# Mutating a minibinder against a bacterial N-acetyltransferase domain-containing protein

The target is a bacterial N-acetyltransferase domain-containing protein.

Target sequence: MLNLQIVRTRHPPEPYFPQLAALQTEGGYPAQPEDLRRRLETLPREDRLLLAMSGETVLGYAHLRVTRDLLNEETAEVVALVVGKPWRRGGVGRRLIAAAESWALESGRARLLLRTDVVRTDAHAFYIALGYEEAATTLEFVRDLEKVRQADRPTRPMP

Starting binder: MSEEELYLEKIEKIRKIAEKFEKENGDVSVKLKRTEFGDEAYIILIIAKEKKDGGEPYELVFESEFDIKKSREEIRKEVNELLDFFKKFN

Structure prediction before any mutation:
């Protein structure tokens, strides 16, 4: 196993953004390094990024959040977990989750909620092997508001 | 020397290097913990830089896993490389 470092930070150095963008794109969420930089700067103050690193290479990352709403107690959450294809099944995901658990405990929370950016059944087996239990299945509904605004406009006859 | 005594000696070497680093860098704290995966035990070195004012207690945290079965010289080298890398991030 490579000597693996897990780095928790909100401010990764600039040279790492191309690697983060590549990992995210491989995971199905294409982004440019500049977009990630802007998104990271605007995240809630308590959000954190975990980087799994070997030397200067980023093998994977996780996005950590404390979720606050009116319905539930504050919850520590892994919003995204991405491991590069060459390094899957090599323990990188386990190390990222262990670091997320440490972070949750440091913040005084006894539970960690997992959300992942991959839609695969192998992710369920991974979390179950780590001792997690399925808590819920959520549907997301979306409406394209530009279509709604366009539908409210009077139509004009075509020539 | 027993295997456990050898492990404890290597753990103590990591601790001494890390504690020296902590003393030399007033805004850094270090922690060692032991964890197990399968039949193997590992030492985790946690290095954290504290935030000076307001907000979150830690600005940067490194967690590094060390294989105690490596020689003392290899472990010393890896710990020093980790500390150098931490300073680059800092």
């Amino acid at each position: 196993m490579l000597n693996l470092q897990i780095v928790r930070t909100r401010h990764p150095p600039e040279p790492y953004f191309p690697q983060l963008a590549a990992l995210q794109t491989e995971g199905g969420y294409p982004a440019q390094p500049e977009d990630l930089r802007r998104r990271l700067e605007t995240l809630p103050r308590e959000d954190r990024l975990l980087l799994a690193m070997s030397g200067e290479t980023v093998l994977g990352y996780a996005h950590l959040r404390v979720t606050r709403d009116l319905l539930n107690e504050e919850t520590a959450e892994v919003v995204a977990l991405v491991v590069g294809k060459p390094w899957r099944r090599g323990g990188v995901g386990r190390r990222l989750i262990a670091a997320a658990e440490s972070w949750a405990l440091e913040s005084g929370r006894a539970r960690l909620l997992l959300r992942t950016d991959v839609v695969r059944t192998d992710a369920h087996a991974f979390y179950i092997a780590l001792g997690y239990e399925e808590a819920a299945t959520t549907l997301e509904f979306v409406r394209d508001l530009e279509k709604v605004r366009q539908a409210d406009r009077p139509t004009r006859p075509m020539p | 020397m027993s295997e456990e005594e050898l492990y404890l000696e290597k753990i103590e070497k990591i601790r001494k290097i890390a504690e020296k680093f902590e003393k030399e860098n007033g805004d850094v704290s270090v922690k060692l913990k032991r964890t197990e995966f399968g039949d193997e035990a590992y030492i985790i070195l946690i290095i954290a830089k504290e935030k000076k004012d307001g907000g979150e207690p830690y600005e940067l945290v490194f967690e590094s896993e060390f294989d105690i079965k490596k020689s003392r010289e290899e472990i010393r080298k890896e710990v020093n490389e980790l500390l150098d890398f931490f300073k680059k991030f800092n």

Every structure and binding outcome here is a computed prediction, with no affinity measurement behind it.

## Step 1: K88A and F89I

In silico, the affinity of the K88A/F89I variant falls far below that of the incumbent, which for now is the starting design. Both positions lie near the end of the binder's second helix. K88 forms a salt bridge with target E56, and F89 rests against a largely hydrophobic patch made of target V7, P13, Y16 and M53.

The variant cannot be placed reliably on the target, so there are no new contacts to read. Alanine gives up the charge and isoleucine lacks the ring's broad face, and either could matter. We keep the starting design.

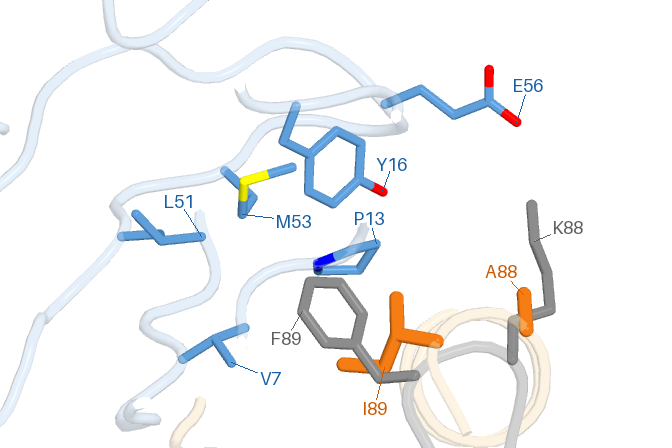
Binder mutations F89I and K88A beside target V7, P13, Y16, L51, M53 and E56, with old side chains gray, new ones orange and target residues blue. Each close-up shows one of several predicted models, with close polar atoms joined by dashes; only those that persist from model to model count as bonds in the text.

## Step 2: R72K and F85M

The modeled complex suggests that R72K with F85M tightens binding. Both are on the binder's second helix, where position 72 has no persistent target contact as either arginine or lysine. F85 lies against target Q5 and M53, whereas M85 keeps M53 and reaches G55 and E56.

Elsewhere, binder K70 and E78 gain hydrogen bonds to target N3 and binder F89 picks up target P12, while binder F37 leaves target R94. A flexible methionine may let the helix settle more comfortably, though the two mutations are not tested apart. Both carry forward in the new incumbent.

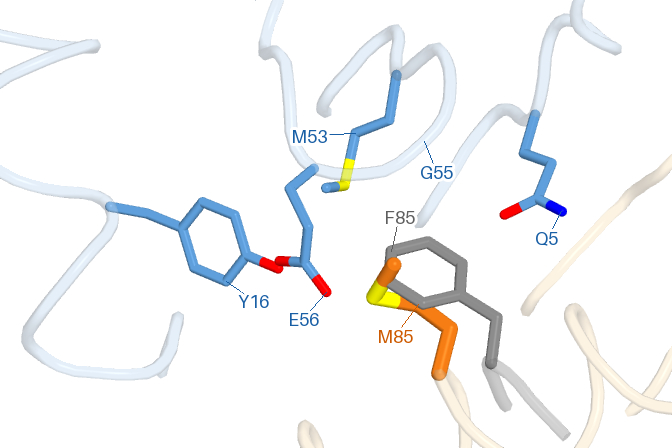
Binder F85M with target Q5, Y16, M53, G55 and E56.

## Step 3: S64F

Relative to the incumbent, S64F makes the predicted interaction neither stronger nor weaker. Position 64 is on the binder's third strand, which pairs through backbone hydrogen bonds with target I6 and R8. The serine only grazes target L4 and Q5. Phenylalanine lies against N3, L4 and Q5, and binder M85 also gains contact with Q5.

There is evidently room for a ring, but covering this rather polar stretch with a hydrocarbon may bring little reward. S64 stays.

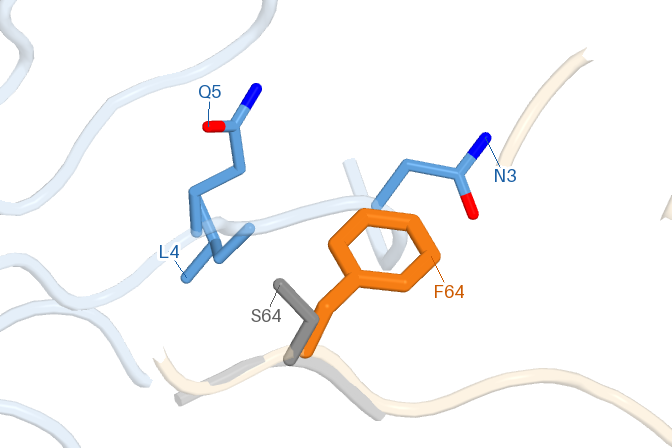
Binder S64F with target N3, L4 and Q5.

## Step 4: V61I and F62K

It would seem that V61I with F62K leaves predicted affinity much lower. These are neighbors on the binder's pairing strand. V61 hydrogen-bonds backbone to backbone with target R8 and leans against it, while F62 sits against target V7.

No trustworthy bound arrangement emerges for the variant. A lysine charge beside the hydrophobic V7 could be costly, or the larger isoleucine could disturb the pairing, and this step cannot distinguish the two. Neither is kept.

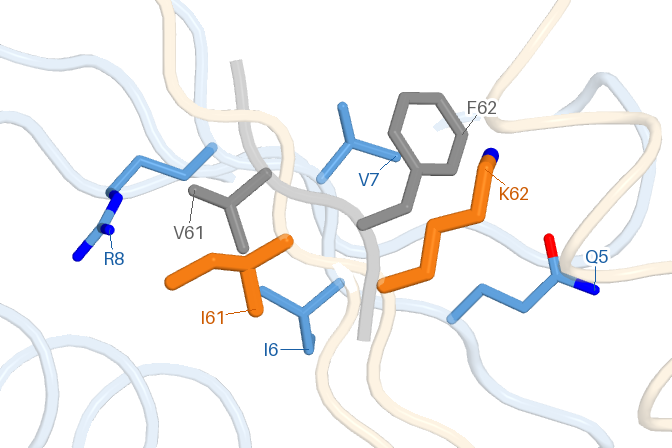
Binder V61I and F62K with target Q5, I6, V7 and R8.

## Step 5: F89W

Modeled engagement of the target by the F89W variant is essentially unchanged. In the incumbent, binder F89 touches target V7, T9, P12, P13, Y16, L51 and M53, and tryptophan covers the same patch except for L51.

Binder E56 gains a salt bridge with target R45, and binder K51 moves away from the like charge of target R48, but binder M85 loses target M53. The patch appears to accept either aromatic ring, with no net return on the larger one. We retain F89.

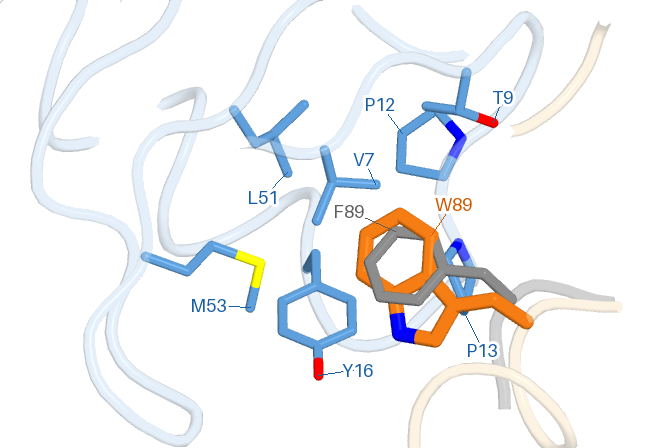
Binder F89W with target V7, T9, P12, P13, Y16, L51 and M53.

## Step 6: F62I and E63W

F62I with E63W is expected to lower affinity sharply. In the incumbent, binder F62 contacts target V7, and binder E63 pairs its backbone with target I6.

The variant has no dependable placement on the target. Tryptophan retains the backbone groups needed for pairing, but it puts a bulky ring where an acid lay near target R95, and isoleucine adds branching next door. Either might spoil the fit between the strands. The incumbent stands.

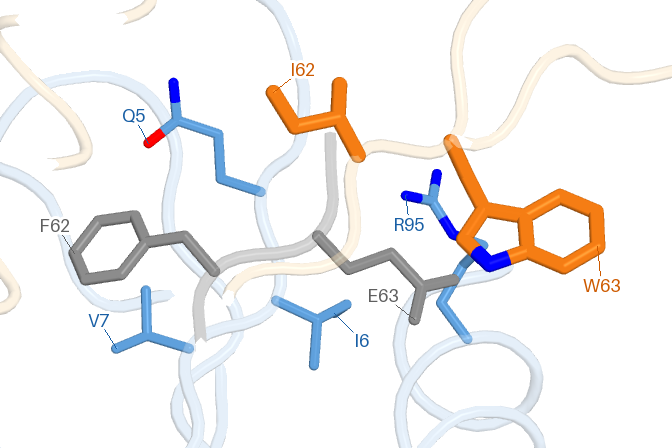
Binder E63W and F62I, with the variant laid onto the earlier design's pose, beside target Q5, I6, V7 and R95.

## Step 7: E78M

In silico, the E78M variant's affinity is on par with the incumbent's. E78, on the binder's second helix, touches and hydrogen-bonds to target N3. Methionine keeps the touch but not the bond, and binder K70 loses its bond to N3 as well.

Meanwhile binder F37, P57 and E59 gain contact with target R94, E106 and R48, respectively. Either these gains compensate or the bonds to N3 are worth little. E78 remains.

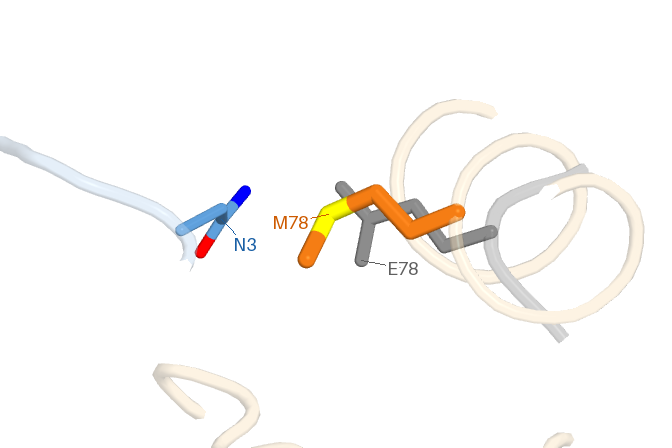
Binder E78M with target N3.

## Step 8: E56Y and F62R

The modeled complex suggests that E56Y with F62R greatly loosens binding. Binder E56, in a loop, only brushes target E106, while tyrosine there lies against target R45. On the pairing strand, R62 keeps the contact with target V7 and adds a hydrogen bond to Q5.

The binder also shifts on the target. Its D53 now engages target R10 and H11 and its F37 reaches target R94, but K70 and E78 lose their bonds to target N3. Accommodating a long, charged arginine beside V7 may cost more than the new contacts repay, although the tyrosine could also be responsible. We discard both.

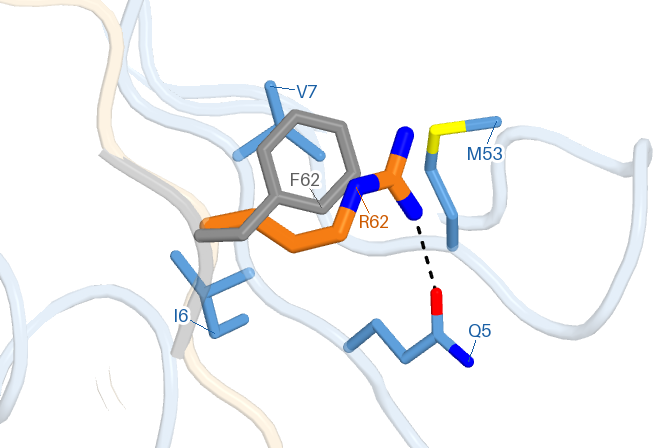
Binder F62R with target Q5, I6, V7 and M53.

## Step 9: S64H and E65Q

Relative to the incumbent, S64H with E65Q leaves the predicted interaction about as strong. On the binder's third strand, H64 goes beyond serine's glancing contact, hydrogen-bonding to target N3 and resting against Q5. Q65 gives up the glutamate's salt bridge with target R95 and only skims N3, L4 and R95. Binder M85 also loses target M53.

A gain at 64 may be canceling a loss at 65, or both effects may be small. Neither mutation carries forward.

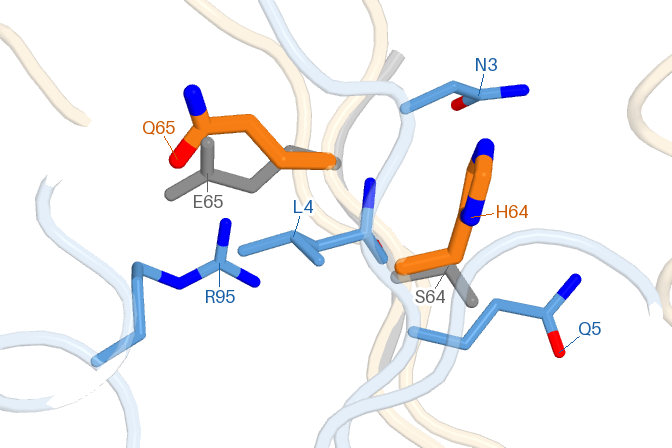
Binder S64H and E65Q with target N3, L4, Q5 and R95.

## Step 10: P57L

It would seem that P57L leaves predicted affinity where it was. P57 lies in the binder loop leading into the third strand, and its backbone hydrogen-bonds to target R48. Leucine instead rests against target E106, and the bond from binder K70 to target N3 disappears.

The loop apparently tolerates losing proline's rigidity, but a hydrophobic side chain beside a glutamate offers no obvious advantage. P57 stays.

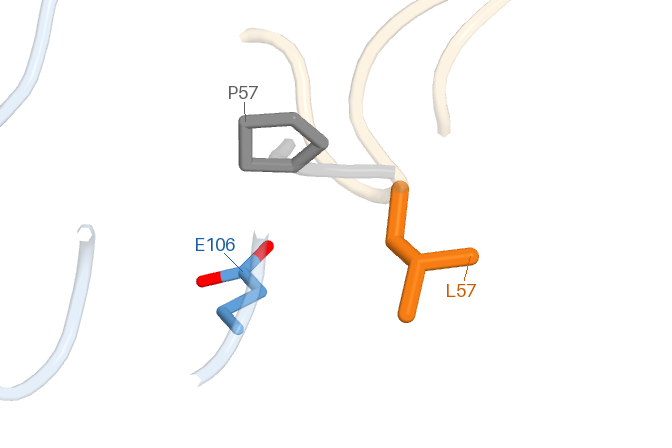
Binder P57L with target E106, the old binder laid onto the new pose.

## Step 11: S64Q

Modeled engagement of the target by the S64Q variant strengthens. Where the binder's serine hardly reaches target L4 and Q5, glutamine lies against Q5, and binder F37 regains its contact with target R94.

Reach alone cannot be the explanation, since phenylalanine also touches Q5 without benefit. A flexible amide may be a better match for the target's own glutamine, while the histidine result is hard to compare because it comes with E65Q. S64Q joins R72K and F85M in the incumbent.

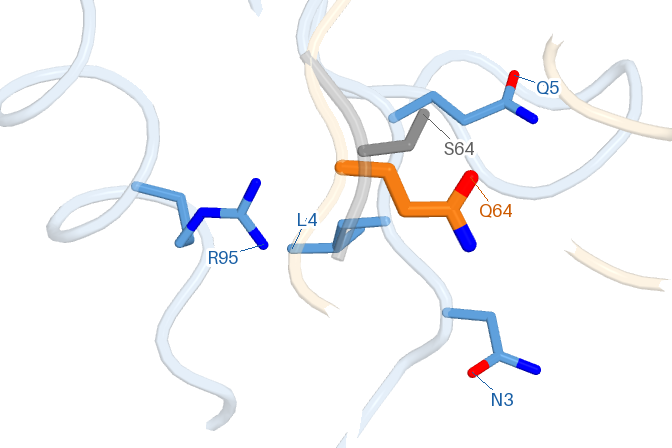
Binder S64Q with target N3, L4, Q5 and R95.

## Step 12: F37A and K88I

F37A with K88I is expected to lower affinity substantially. Alanine on the binder's first strand loses the contact F37 makes with target R94. Isoleucine on the second helix cannot replace K88's salt bridge with target E56, and only grazes P13, Y16 and E56. Binder M85 gains target G55, but hydrogen bonds to target R48 and N3 are lost.

Both variants lacking K88 fare very poorly in the models, which suggests that its charge matters, though each carries a second mutation. We keep F37 and K88.

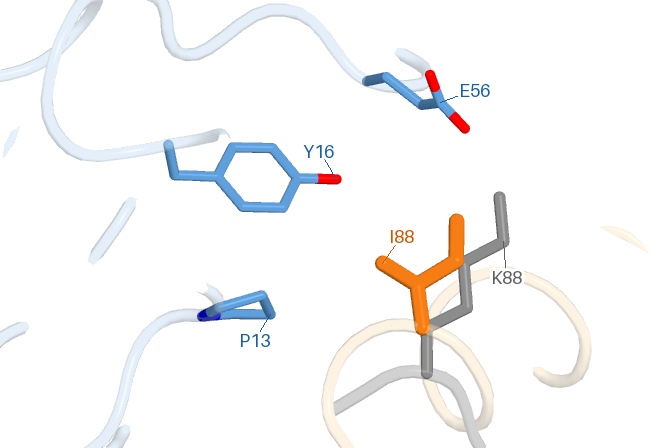
Binder K88I with target P13, Y16 and E56.

## Step 13: D53N

In silico, the D53N variant's affinity matches the incumbent's. This binder loop position makes no lasting contact with the target as either aspartate or asparagine, and the rest of the interface is unaltered. The charge seems to matter little in this background, and D53 stays.

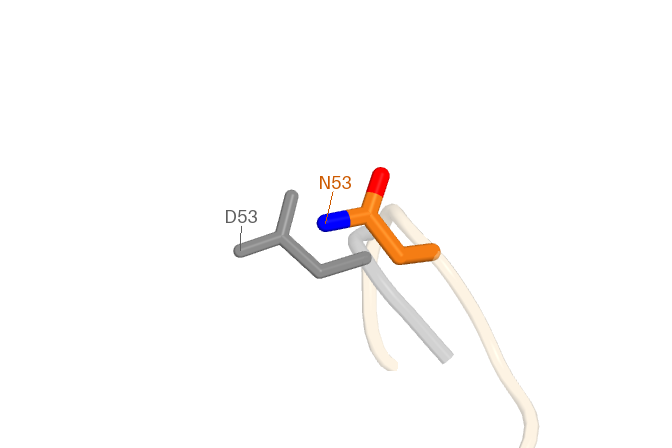
Binder D53N, with no target residue close enough to be drawn.

## Step 14: L60I and F62Q

The modeled complex suggests that L60I with F62Q loosens binding a great deal. On the binder's pairing strand, position 60 skims target V7, R8 and T9 with either side chain. Q62 keeps the V7 contact and adds a hydrogen bond to target Q5, while binder P57 loses its backbone bond to target R48.

As with arginine, a bond from 62 to Q5 accompanies a much poorer prediction. A long polar side chain may sit badly beside V7, but L60I could equally disturb the binder's own packing. Neither is retained.

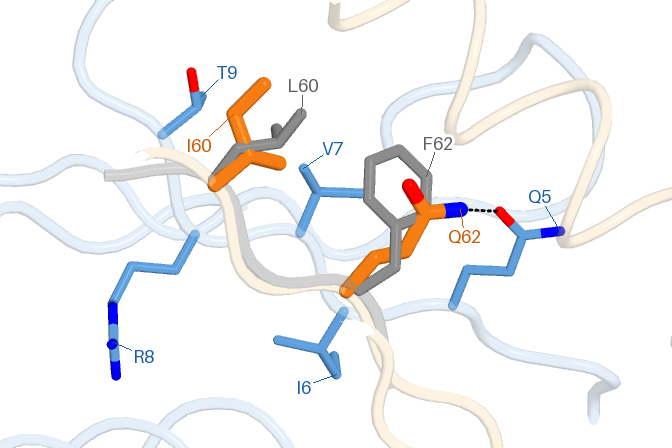
Binder F62Q and L60I with target Q5, I6, V7, R8 and T9.

## Step 15: E81Q

Relative to the incumbent, E81Q makes no real difference to the predicted interaction. E81, on the binder's second helix, has only a marginal contact with target Q5, and glutamine has no persistent one.

In the binder's loop, P57 and E59 gain contact with target E106 and R48, respectively, while binder E56 approaches the like charge of E106. Position 81 looks peripheral, and it remains glutamate.

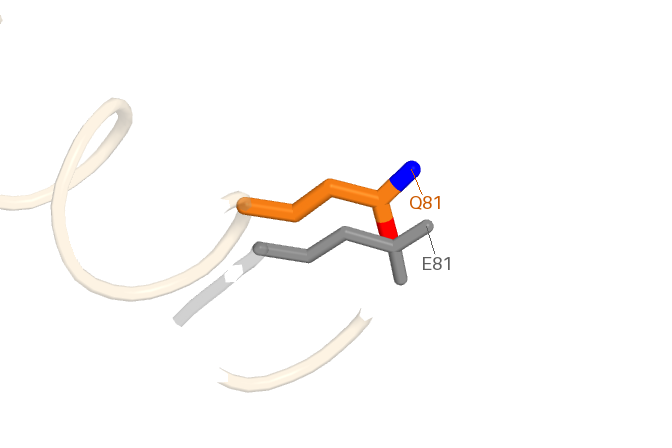
Binder E81Q, with no target residue close enough to be drawn.

## Step 16: F62A

It would seem that F62A leaves predicted affinity higher. Binder F62 lies against target V7, whereas alanine only brushes I6 and V7. Binder M85, however, now reaches V7. In addition, binder F89 loses target M53, and binder E56 comes against target E106 despite their like charges.

One reading is that removing the ring makes room for methionine to cover V7. Lysine, isoleucine, arginine and glutamine are all larger than alanine and might deny it that room, though each comes with a second mutation that could explain its result. The ring itself is clearly dispensable in this background, and F62A enters the incumbent.

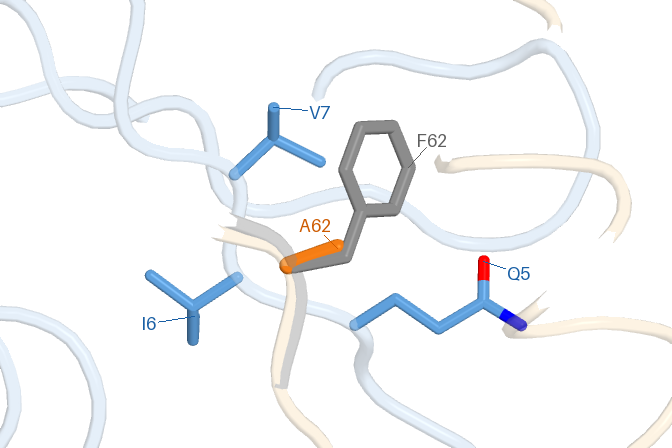
Binder F62A with target Q5, I6 and V7.

## Step 17: D53N

Modeled engagement of the target by the D53N variant, now made on the A62 background, weakens. Binder position 53 still has no lasting target contact in either form. Further along the loop, binder P57 and Y58 lose backbone hydrogen bonds to target R48 and R8, respectively, and binder E56 withdraws from target E106.

The aspartate may help shape the loop, but its own contacts do not explain why the same mutation is neutral in step 13. We keep D53.

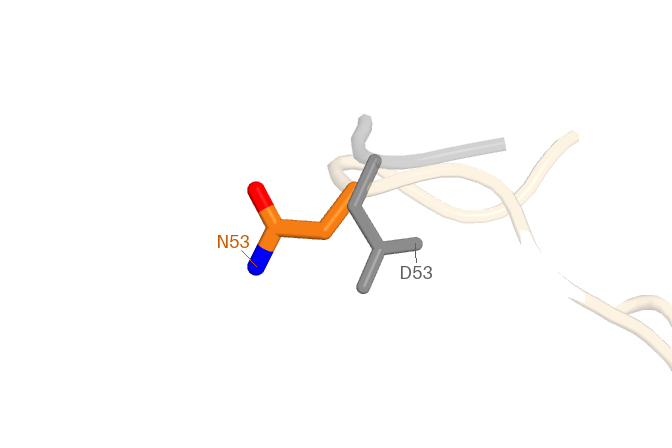
Binder D53N on the A62 background, with no target residue close enough to be drawn.

## Step 18: E22K

E22K is expected to leave affinity intact. Position 22, on the binder's first helix, has no persistent target contact with either charge. The only change at the interface is that binder M85 loses target Q5, at no evident cost. E22 stays.

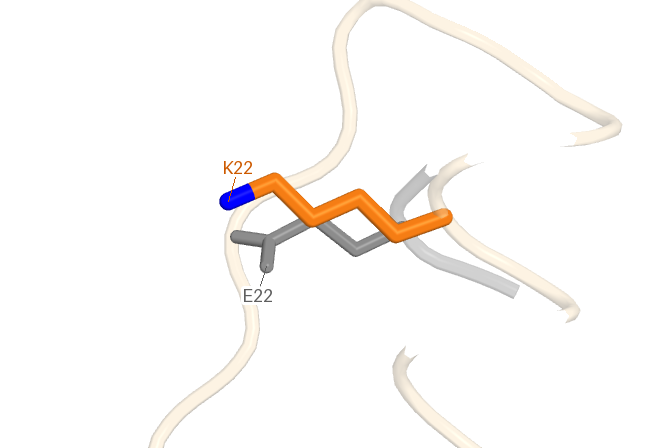
Binder E22K, with no target residue close enough to be drawn.

## The final design

The best design overall comes from step 16 and carries F62A, S64Q, R72K and F85M. It is predicted to bind far better than the starting design, and its interface is modeled with confidence.

Final binder: MSEEELYLEKIEKIRKIAEKFEKENGDVSVKLKRTEFGDEAYIILIIAKEKKDGGEPYELVAEQEFDIKKSKEEIRKEVNELLDMFKKFN

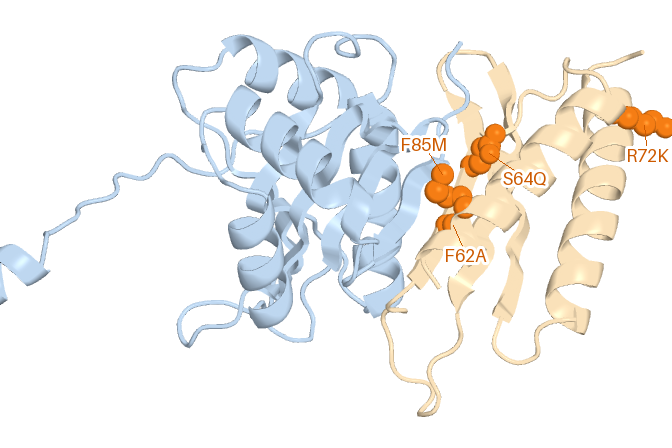
The whole final complex, with the target pale blue, the binder pale orange and the side chains that differ from the start shown as orange spheres.

## What this target wants from a binder

The predictions favor a binder that lays a strand alongside target residues 5 to 8, with the backbones of binder V61 and E63 bonded to target R8 and I6. Along that strand, they favor a small side chain at 62 and glutamine at 64, which in the final model hydrogen-bonds to target Q5. Binder E63 and E65 both form salt bridges with target R95, and E65 also pairs with R94, although an acid at 65 is not shown to be essential. In the preceding loop, binder P57 and Y58 make backbone bonds to target R48, and D53 is worth keeping despite its lack of direct contact.

From the binder's second helix, the models favor an aromatic ring at 89, either phenylalanine or tryptophan, over the patch around target V7, P13 and Y16. Beside it they suggest a flexible hydrophobic residue at 85 to cover target V7 and M53, and a lysine at 88 to pair with target E56. The evidence for 85 and 88 comes from paired mutations.

The predictions argue against long polar or charged side chains at 62, against crowding the paired strand, and against removing K88 together with either F89 or F37, again on the evidence of double mutants. Extra contact, whether from a ring at 64 or a hydrogen bond at 62, does not by itself bring better predicted binding.